Interviewer: Which surface of this target, a FeoA family protein from Bacillaceae, does the binder cover?

Designer: The nanobody covers a loop, the neighbouring strands and a hydrophobic patch on the helices, mostly with CDR3. These structures and binding outcomes are all computed estimates, and none has been measured.

Interviewer: Both chains are numbered sequentially, without an antibody scheme.

The target is: MQLYQCKGSTKCIIKKLPKACILQSLGICEGLNISVYSKAPFGGPVLIQAGRRKVALGKEVANNIMVEVV

The starting binder is: QVQLQESGGGLVQTGGSLRLSCKASGRTFSSYEVAWSRQAPGKQREFVASISSSGRSTYYSGSVKGRFTVSRDNAKETVYLQMNDLKPEDSAVYYCAAYLPIFVLDDDDDLAYWGRGTQVTVSS

A model of the two together, with the target as the first chain:
């Protein structure tokens, strides 16, 4: 499913994502376990925990990241 | 910092049209995704429309789809909301918000920058 469609307090595994230098530099890659904390309201970014970092991903980026809920 | 200012609100009759503008200063607006929301008296704020930083992707709530169009002019650092076929239920304060597509939260960083809002009133 698309990451943007995940509800808050969801744990998931990244299955597919765009190849972008900034995502790689943050350690965001296939197979990473992440937690979705929340989504900013009104079309705002999704907030995730990726390793030690809290990262906000905008709607377009999160729509292009595919995850599997665990 | 990004500072946002909405404009173009006003009084219009049912079936009329208005174009709202969201103008930014202080930083390059073209790097930001922009979302429009609205709040009517006594109701919760709701999503209206959004546009990606490049302008290639747009999203609409079901209540406005087909009547509203979001667009941007990055040379003017402005995002627009064209509102056609307006109805009394569209009456609200309209807000724009801007946020980066990928952003690491280090401390007290905000998820979005908000404008102060512009009033739209649709008379029957």
């Amino acid at each position: 499913m698309q990451l943007y469609q995940c509800k808050g307090s969801t744990k998931c595994i990244i299955k597919k994502l765009p190849k972008a230098c900034i995502l790689q530099s943050l350690g965001i890659c296939e197979g990473l376990n992440i937690s979705v904390y929340s989504k900013a309201p009104f079309g705002g970014p999704v907030l995730i925990q990726a390793g030690r970092r809290k990262v906000a991903l905008g709607k377009e980026v999160a729509n292009n990241i595919m995850v599997e809920v665990v | 910092q990004v500072q946002l200012q909405e404009s173009g609100g006003g009084l219009v009759q049912t079936g009329g049209s208005l174009r709202l503008s969201c103008k930014a200063s202080g930083r390059t607006f073209s790097s930001y995704e922009v979302a429009w929301s609205r709040q009517a008296p006594g109701k919760q704020r709701e999503f209206v429309a959004s546009i990606s930083s490049s302008g290639r992707s747009t999203y609409y709530s079901g209540s406005v789809k087909g009547r509203f169009t979001v667009s941007r002019d990055n040379a003017k650092e402005t995002v627009y909301l064209q509102m056609n076929d307006l109805k009394p239920e569209d009456s609200a304060v309209y807000y724009c918000a801007a946020y980066l597509p990928i952003f690491v939260l280090d401390d007290d960083d905000d998820l979005a920058y908000w404008g102060r809002g512009t009033q739209v009133t649709v008379s029957s």

Imagine it with the swaps E33H in CDR1 and L105Q in CDR3. How would affinity compare?

Designer: It is predicted to be lower. The binder's Glu33 hydrogen-bonds to the target's Lys59 backbone, and Leu105 rests against target Leu47 and Lys54. The variant has no reliable placement, so neither swap can be singled out. We keep the start as the parent sequence, the best design so far.

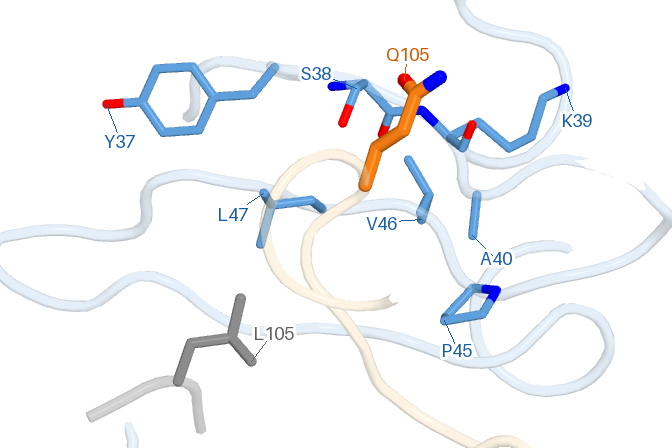
L105Q, overlaid on the earlier pose near target Pro45 and Leu47, with the old side chain gray, the new one orange and target residues blue. Dashes in these pictures mark polar contacts in a single prediction; the discussion ignores those that don't recur across predictions.

Interviewer: Does F103Q, in CDR3, reduce affinity?

Designer: No, it raises predicted affinity, and we keep it. Both residues make a backbone hydrogen bond with target Ala56, so the ring seems dispensable. The binder's Leu111 also gains contact with target Leu47, which may help.

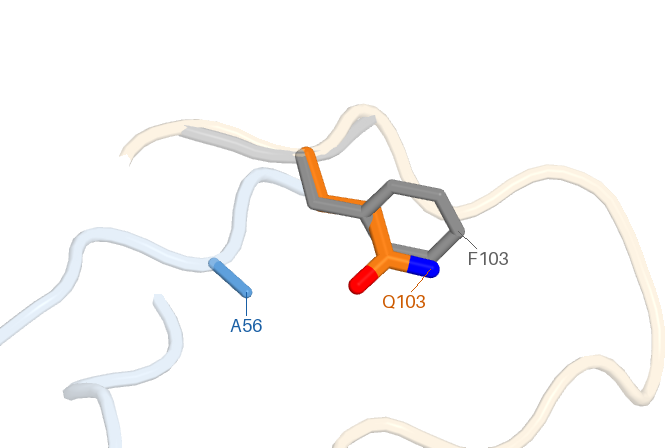
F103Q beside target Ala56.

Interviewer: Is binding gained or reduced with L105M and L111E in CDR3?

Designer: Neither; predicted binding is about unchanged, so the parent sequence stays. Met105 preserves the backbone bond to target Lys54 and adds contact with Val55, while Glu111 gives up target Leu47. These effects may offset each other.

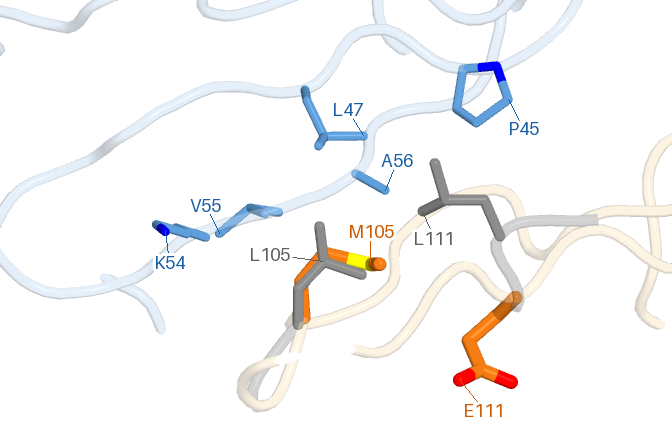
L105M and L111E with target Leu47, Lys54, Val55 and Ala56.

Interviewer: Does Y99L, in CDR3, reduce affinity?

Designer: Yes, predicted affinity falls sharply, and we drop it. Tyr99 lies across target Gly43, Gly44, Pro45 and Gly58, and hydrogen-bonds to the Gly43 backbone. With leucine, the complex cannot be modelled reliably. Glycines leave backbone exposed, which a flat ring probably covers better.

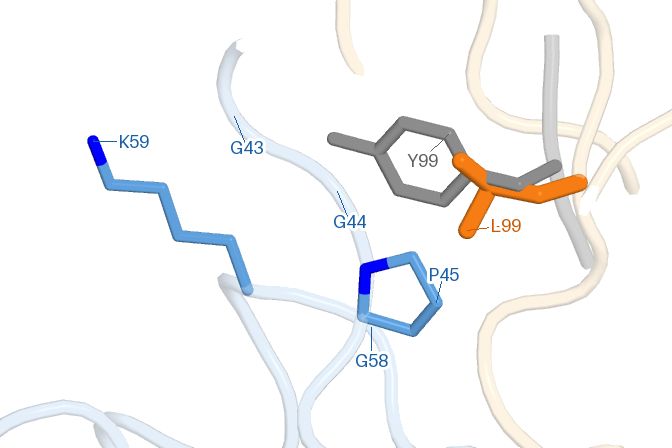
Y99L with target Gly43, Gly44, Pro45 and Gly58.

Interviewer: Is complex formation favoured or disfavoured by S50A in CDR2 with L100F in CDR3?

Designer: Disfavoured in the prediction, so neither stays. Position 50 loses a faint contact with target Lys59, and Phe100 only grazes target Gly58, as leucine does. These contacts don't explain the decline.

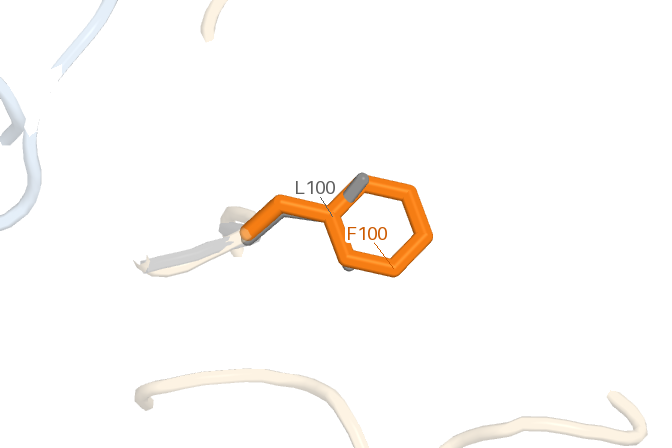
L100F, with no target residue close enough to draw.

Interviewer: Imagine the parent sequence with S50N and, in CDR3, P101Y. How would affinity compare?

Designer: It is predicted to be far lower, and we discard both. Ser50 only brushes target Lys59, while Pro101 makes a backbone hydrogen bond with target Gly58. The variant has no dependable placement. Proline may hold the loop in shape, though either swap could be responsible.

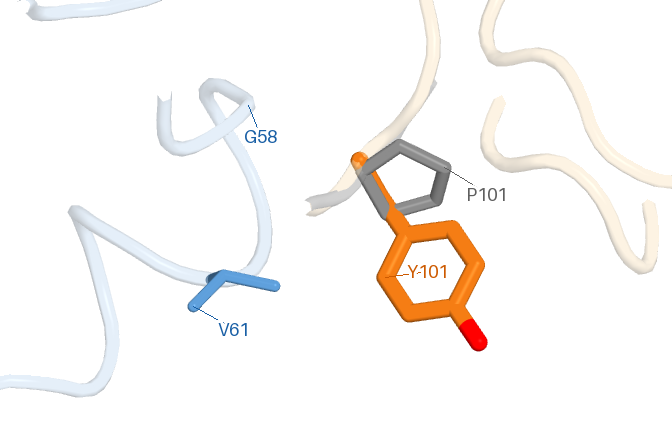
P101Y near target Gly58 and Val61.

Interviewer: Does S57D, in CDR2, reduce affinity?

Designer: No, predicted affinity rises, and the swap stays. Ser57 hydrogen-bonds to target Glu60, whereas Asp57 makes no lasting contact. Instead, the binder's Ser52 and Glu33 meet Glu60, with Glu33 bonding to its backbone. Perhaps the like charge nudges Glu60 toward these partners.

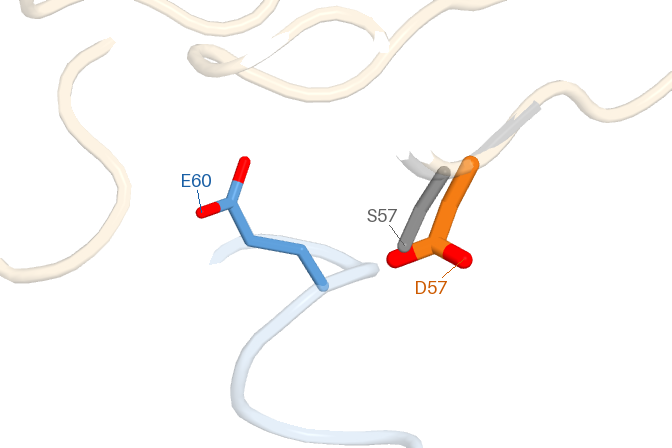
S57D and target Glu60.

Interviewer: Is binding gained or reduced with I102Q and V104I in CDR3?

Designer: Greatly reduced in the prediction, so we leave both out. Ile102 nestles among target Ile22, Leu23, Leu57 and Val61, with Val104 against target Leu26. Both positions leave that patch: Gln102 skims target Gly8, Ser9 and Tyr37, and Ile104 meets Lys7. A polar amide probably suits the greasy site poorly, but its effect isn't isolated.

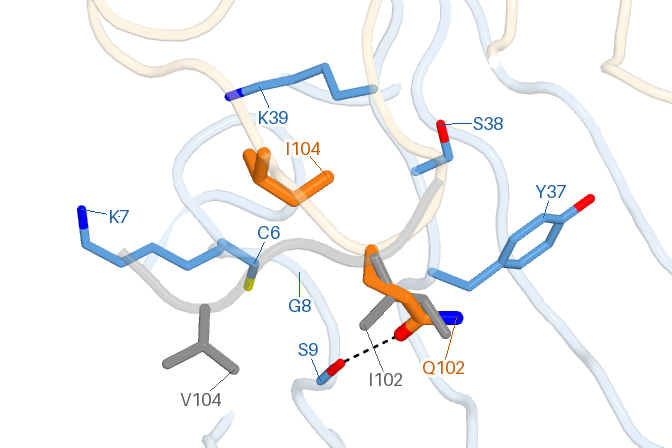
I102Q and V104I near target Lys7, Gly8, Ser9 and Tyr37, with the old binder overlaid on the new pose.

Interviewer: Does P101K reduce affinity?

Designer: Yes, modelled affinity decreases, so proline stays. Lysine retains the backbone bond to target Gly58 and the contact with Glu60. However, the binder's Tyr99 loses Gly58 and moves its hydrogen bond from target Gly43 to Pro41. That suggests proline's rigidity positions its neighbours.

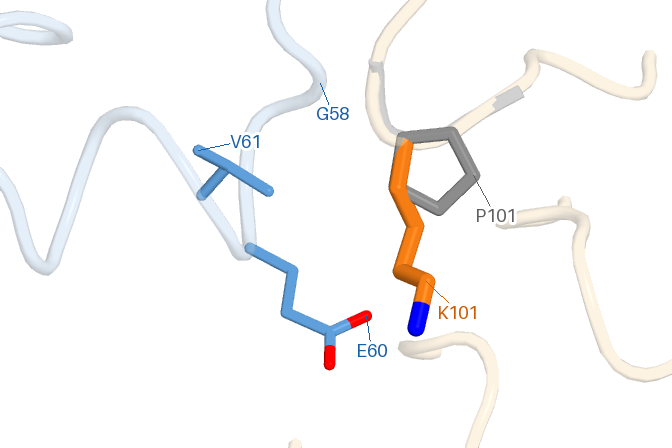
P101K with target Gly58, Glu60 and Val61.

Interviewer: Is complex formation favoured or disfavoured by I102M?

Designer: The model disfavours it, and isoleucine stays. Methionine keeps target Ile22, Leu23 and Leu57 but trades Val61 for Leu26, and the binder's Tyr99 loses target Gly58. Hydrophobicity alone seems insufficient here.

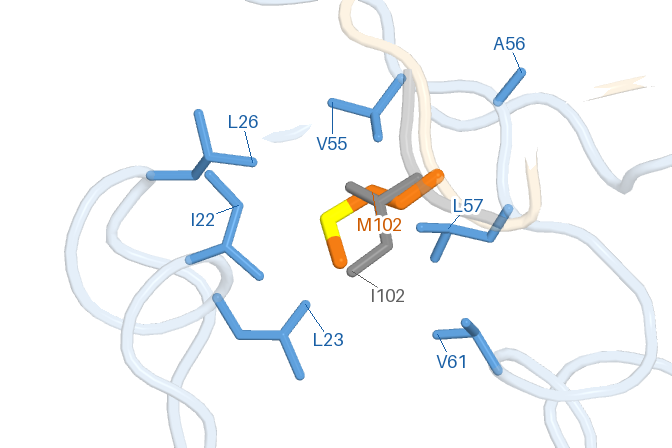
I102M among target Ile22, Leu23, Leu26, Leu57 and Val61.

Interviewer: Imagine the parent sequence with E33R and L111K. How would affinity compare?

Designer: It is predicted to be much lower, so neither carries forward. Glu33 bonds to the backbone of target Lys59 and Glu60, despite Glu60's like charge. Arginine cannot accept such bonds, and only brushes the target from Phe42 to Pro45. Lys111 loses target Leu47, and the whole binder shifts. Either swap may contribute.

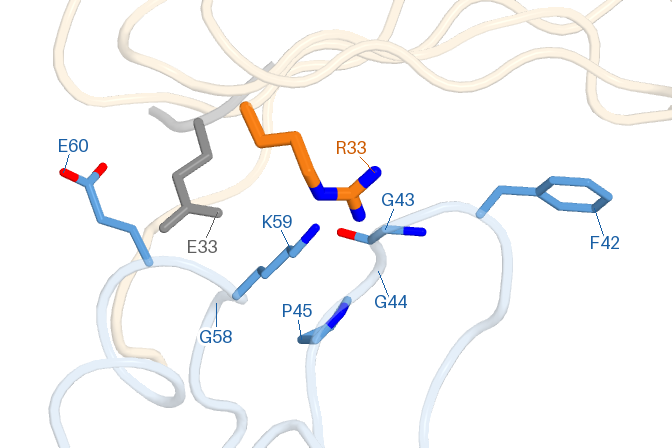
E33R with target Phe42, Gly43, Lys59 and Glu60.

Interviewer: Does I102Y reduce affinity?

Designer: Yes, it reduces predicted affinity, and we drop it. Of isoleucine's target partners, tyrosine keeps only Ile22, and the binder's Val104 loses target Leu26. The ring is probably too bulky for the site.

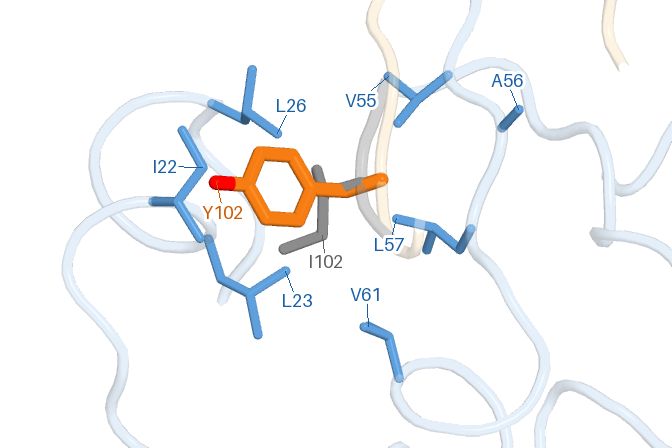
I102Y among target Ile22, Leu23, Leu26, Leu57 and Val61.

Interviewer: Is binding gained or reduced with L111F and A112L in CDR3?

Designer: Gained, by the prediction, and both join the parent sequence. Phe111 keeps target Leu47 and adds Pro45. Leu112 lightly touches target Ala40 and Pro45, where alanine has no steady contact. Broader nonpolar cover may explain the gain, though the credit can't be divided.

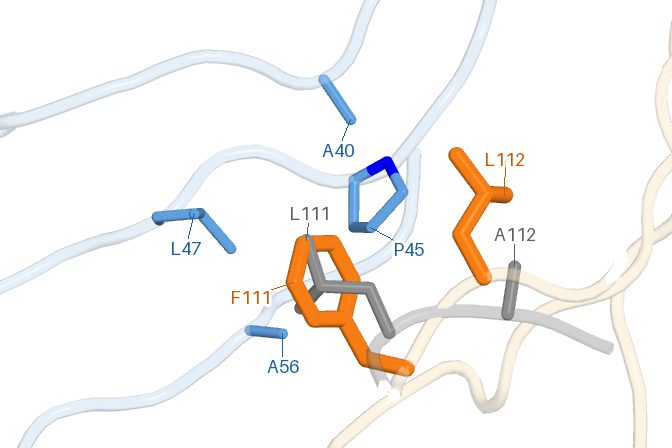
L111F and A112L with target Ala40, Pro45 and Leu47.

Interviewer: Does I102V reduce affinity?

Designer: No, predicted affinity holds about steady, and we keep isoleucine. Valine loses target Leu23 but retains Ile22, Leu57 and Val61. It shares isoleucine's compact, beta-branched shape, which may be what fits.

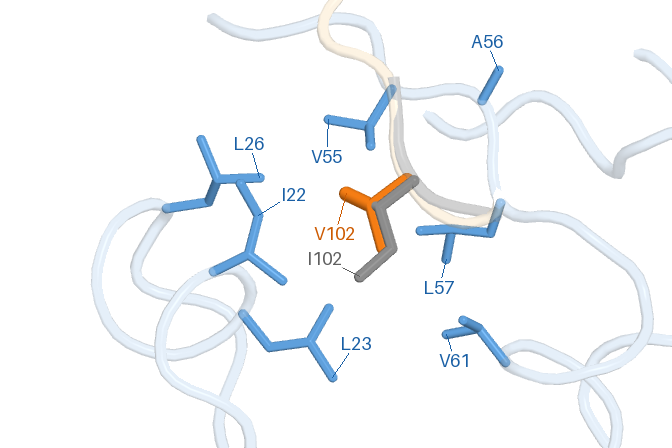
I102V among target Ile22, Leu23, Leu57 and Val61.

Interviewer: Is complex formation favoured or disfavoured by Y59W in CDR2 with Y99F?

Designer: Favoured in the prediction, and both stay. The binder's Trp59 gives up tyrosine's hydrogen bond to target Asn63 but lies against Lys59 and now Glu60. Phe99 loses the bond to target Gly43 while still covering Gly44, Pro45 and Gly58. Given the Y99L result, the ring seems to matter more than the hydroxyl, though neither swap here is isolated.

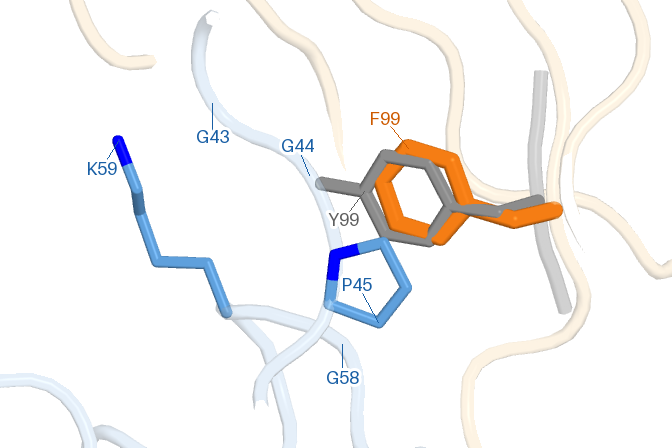
Y99F with target Gly43, Gly44, Pro45 and Gly58.

Interviewer: Imagine the parent sequence with E33S and I102L. How would affinity compare?

Designer: It is predicted to be lower, so we take neither. Ser33 hydrogen-bonds to target Glu60 but loses glutamate's backbone bonds and its contacts with Gly58 and Lys59. Leu102 trades target Val61 for Val55. Either loss could matter.

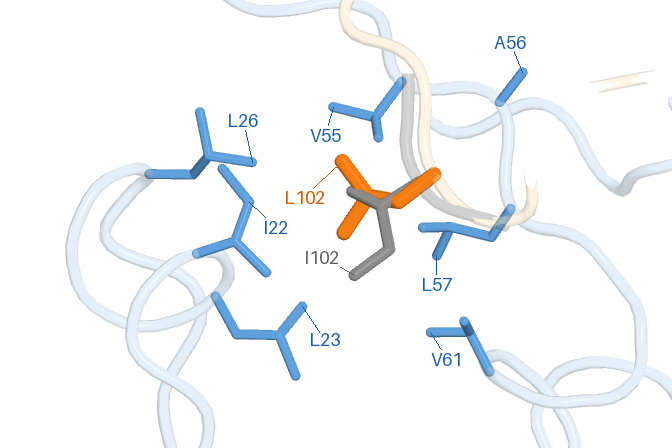
I102L among target Ile22, Leu23, Val55, Leu57 and Val61.

Interviewer: Which design is best overall?

Designer: The one carrying S57D, Y59W, Y99F, F103Q, L111F and A112L. Its interface is modelled with confidence, and it is predicted to bind far better than the start.

Its sequence is: QVQLQESGGGLVQTGGSLRLSCKASGRTFSSYEVAWSRQAPGKQREFVASISSSGRDTWYSGSVKGRFTVSRDNAKETVYLQMNDLKPEDSAVYYCAAFLPIQVLDDDDDFLYWGRGTQVTVSS

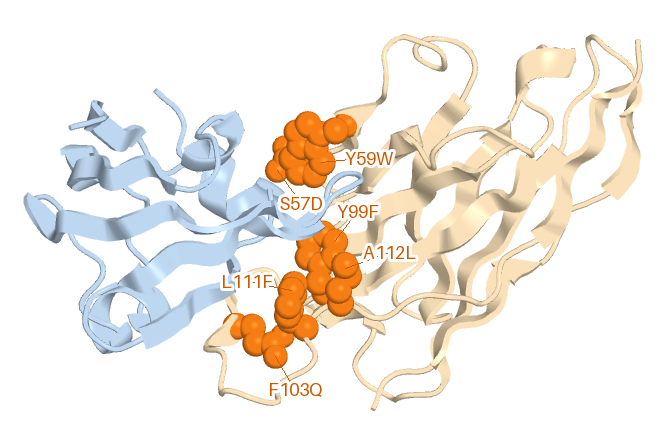
The final complex, with the target pale blue, the binder pale orange and side chains that differ from the start as orange spheres.

Interviewer: What does this target want from a binder?

Designer: The predictions favour a compact, beta-branched hydrophobe at binder position 102, reaching target Val61, and an aromatic ring at 99 over target Gly44 and Pro45. They favour proline at 101, whose backbone joins those of Gln103 and Leu105 in bonding to target Gly58, Ala56 and Lys54, respectively.

Around that core, the favoured binder has Glu33 bonding to the target backbone at Lys59 and Glu60, and Asp57 in CDR2. Phe111 with Leu112, and Trp59 with Phe99, are supported only as pairs. Framework Ser37, Arg45, Phe47 and Trp114 surround target Phe42, though no swap probes them.

The predictions argue against leucine at 99, lysine at 101, and methionine or tyrosine at 102. Every design replacing Glu33 also fares worse, though always alongside another swap.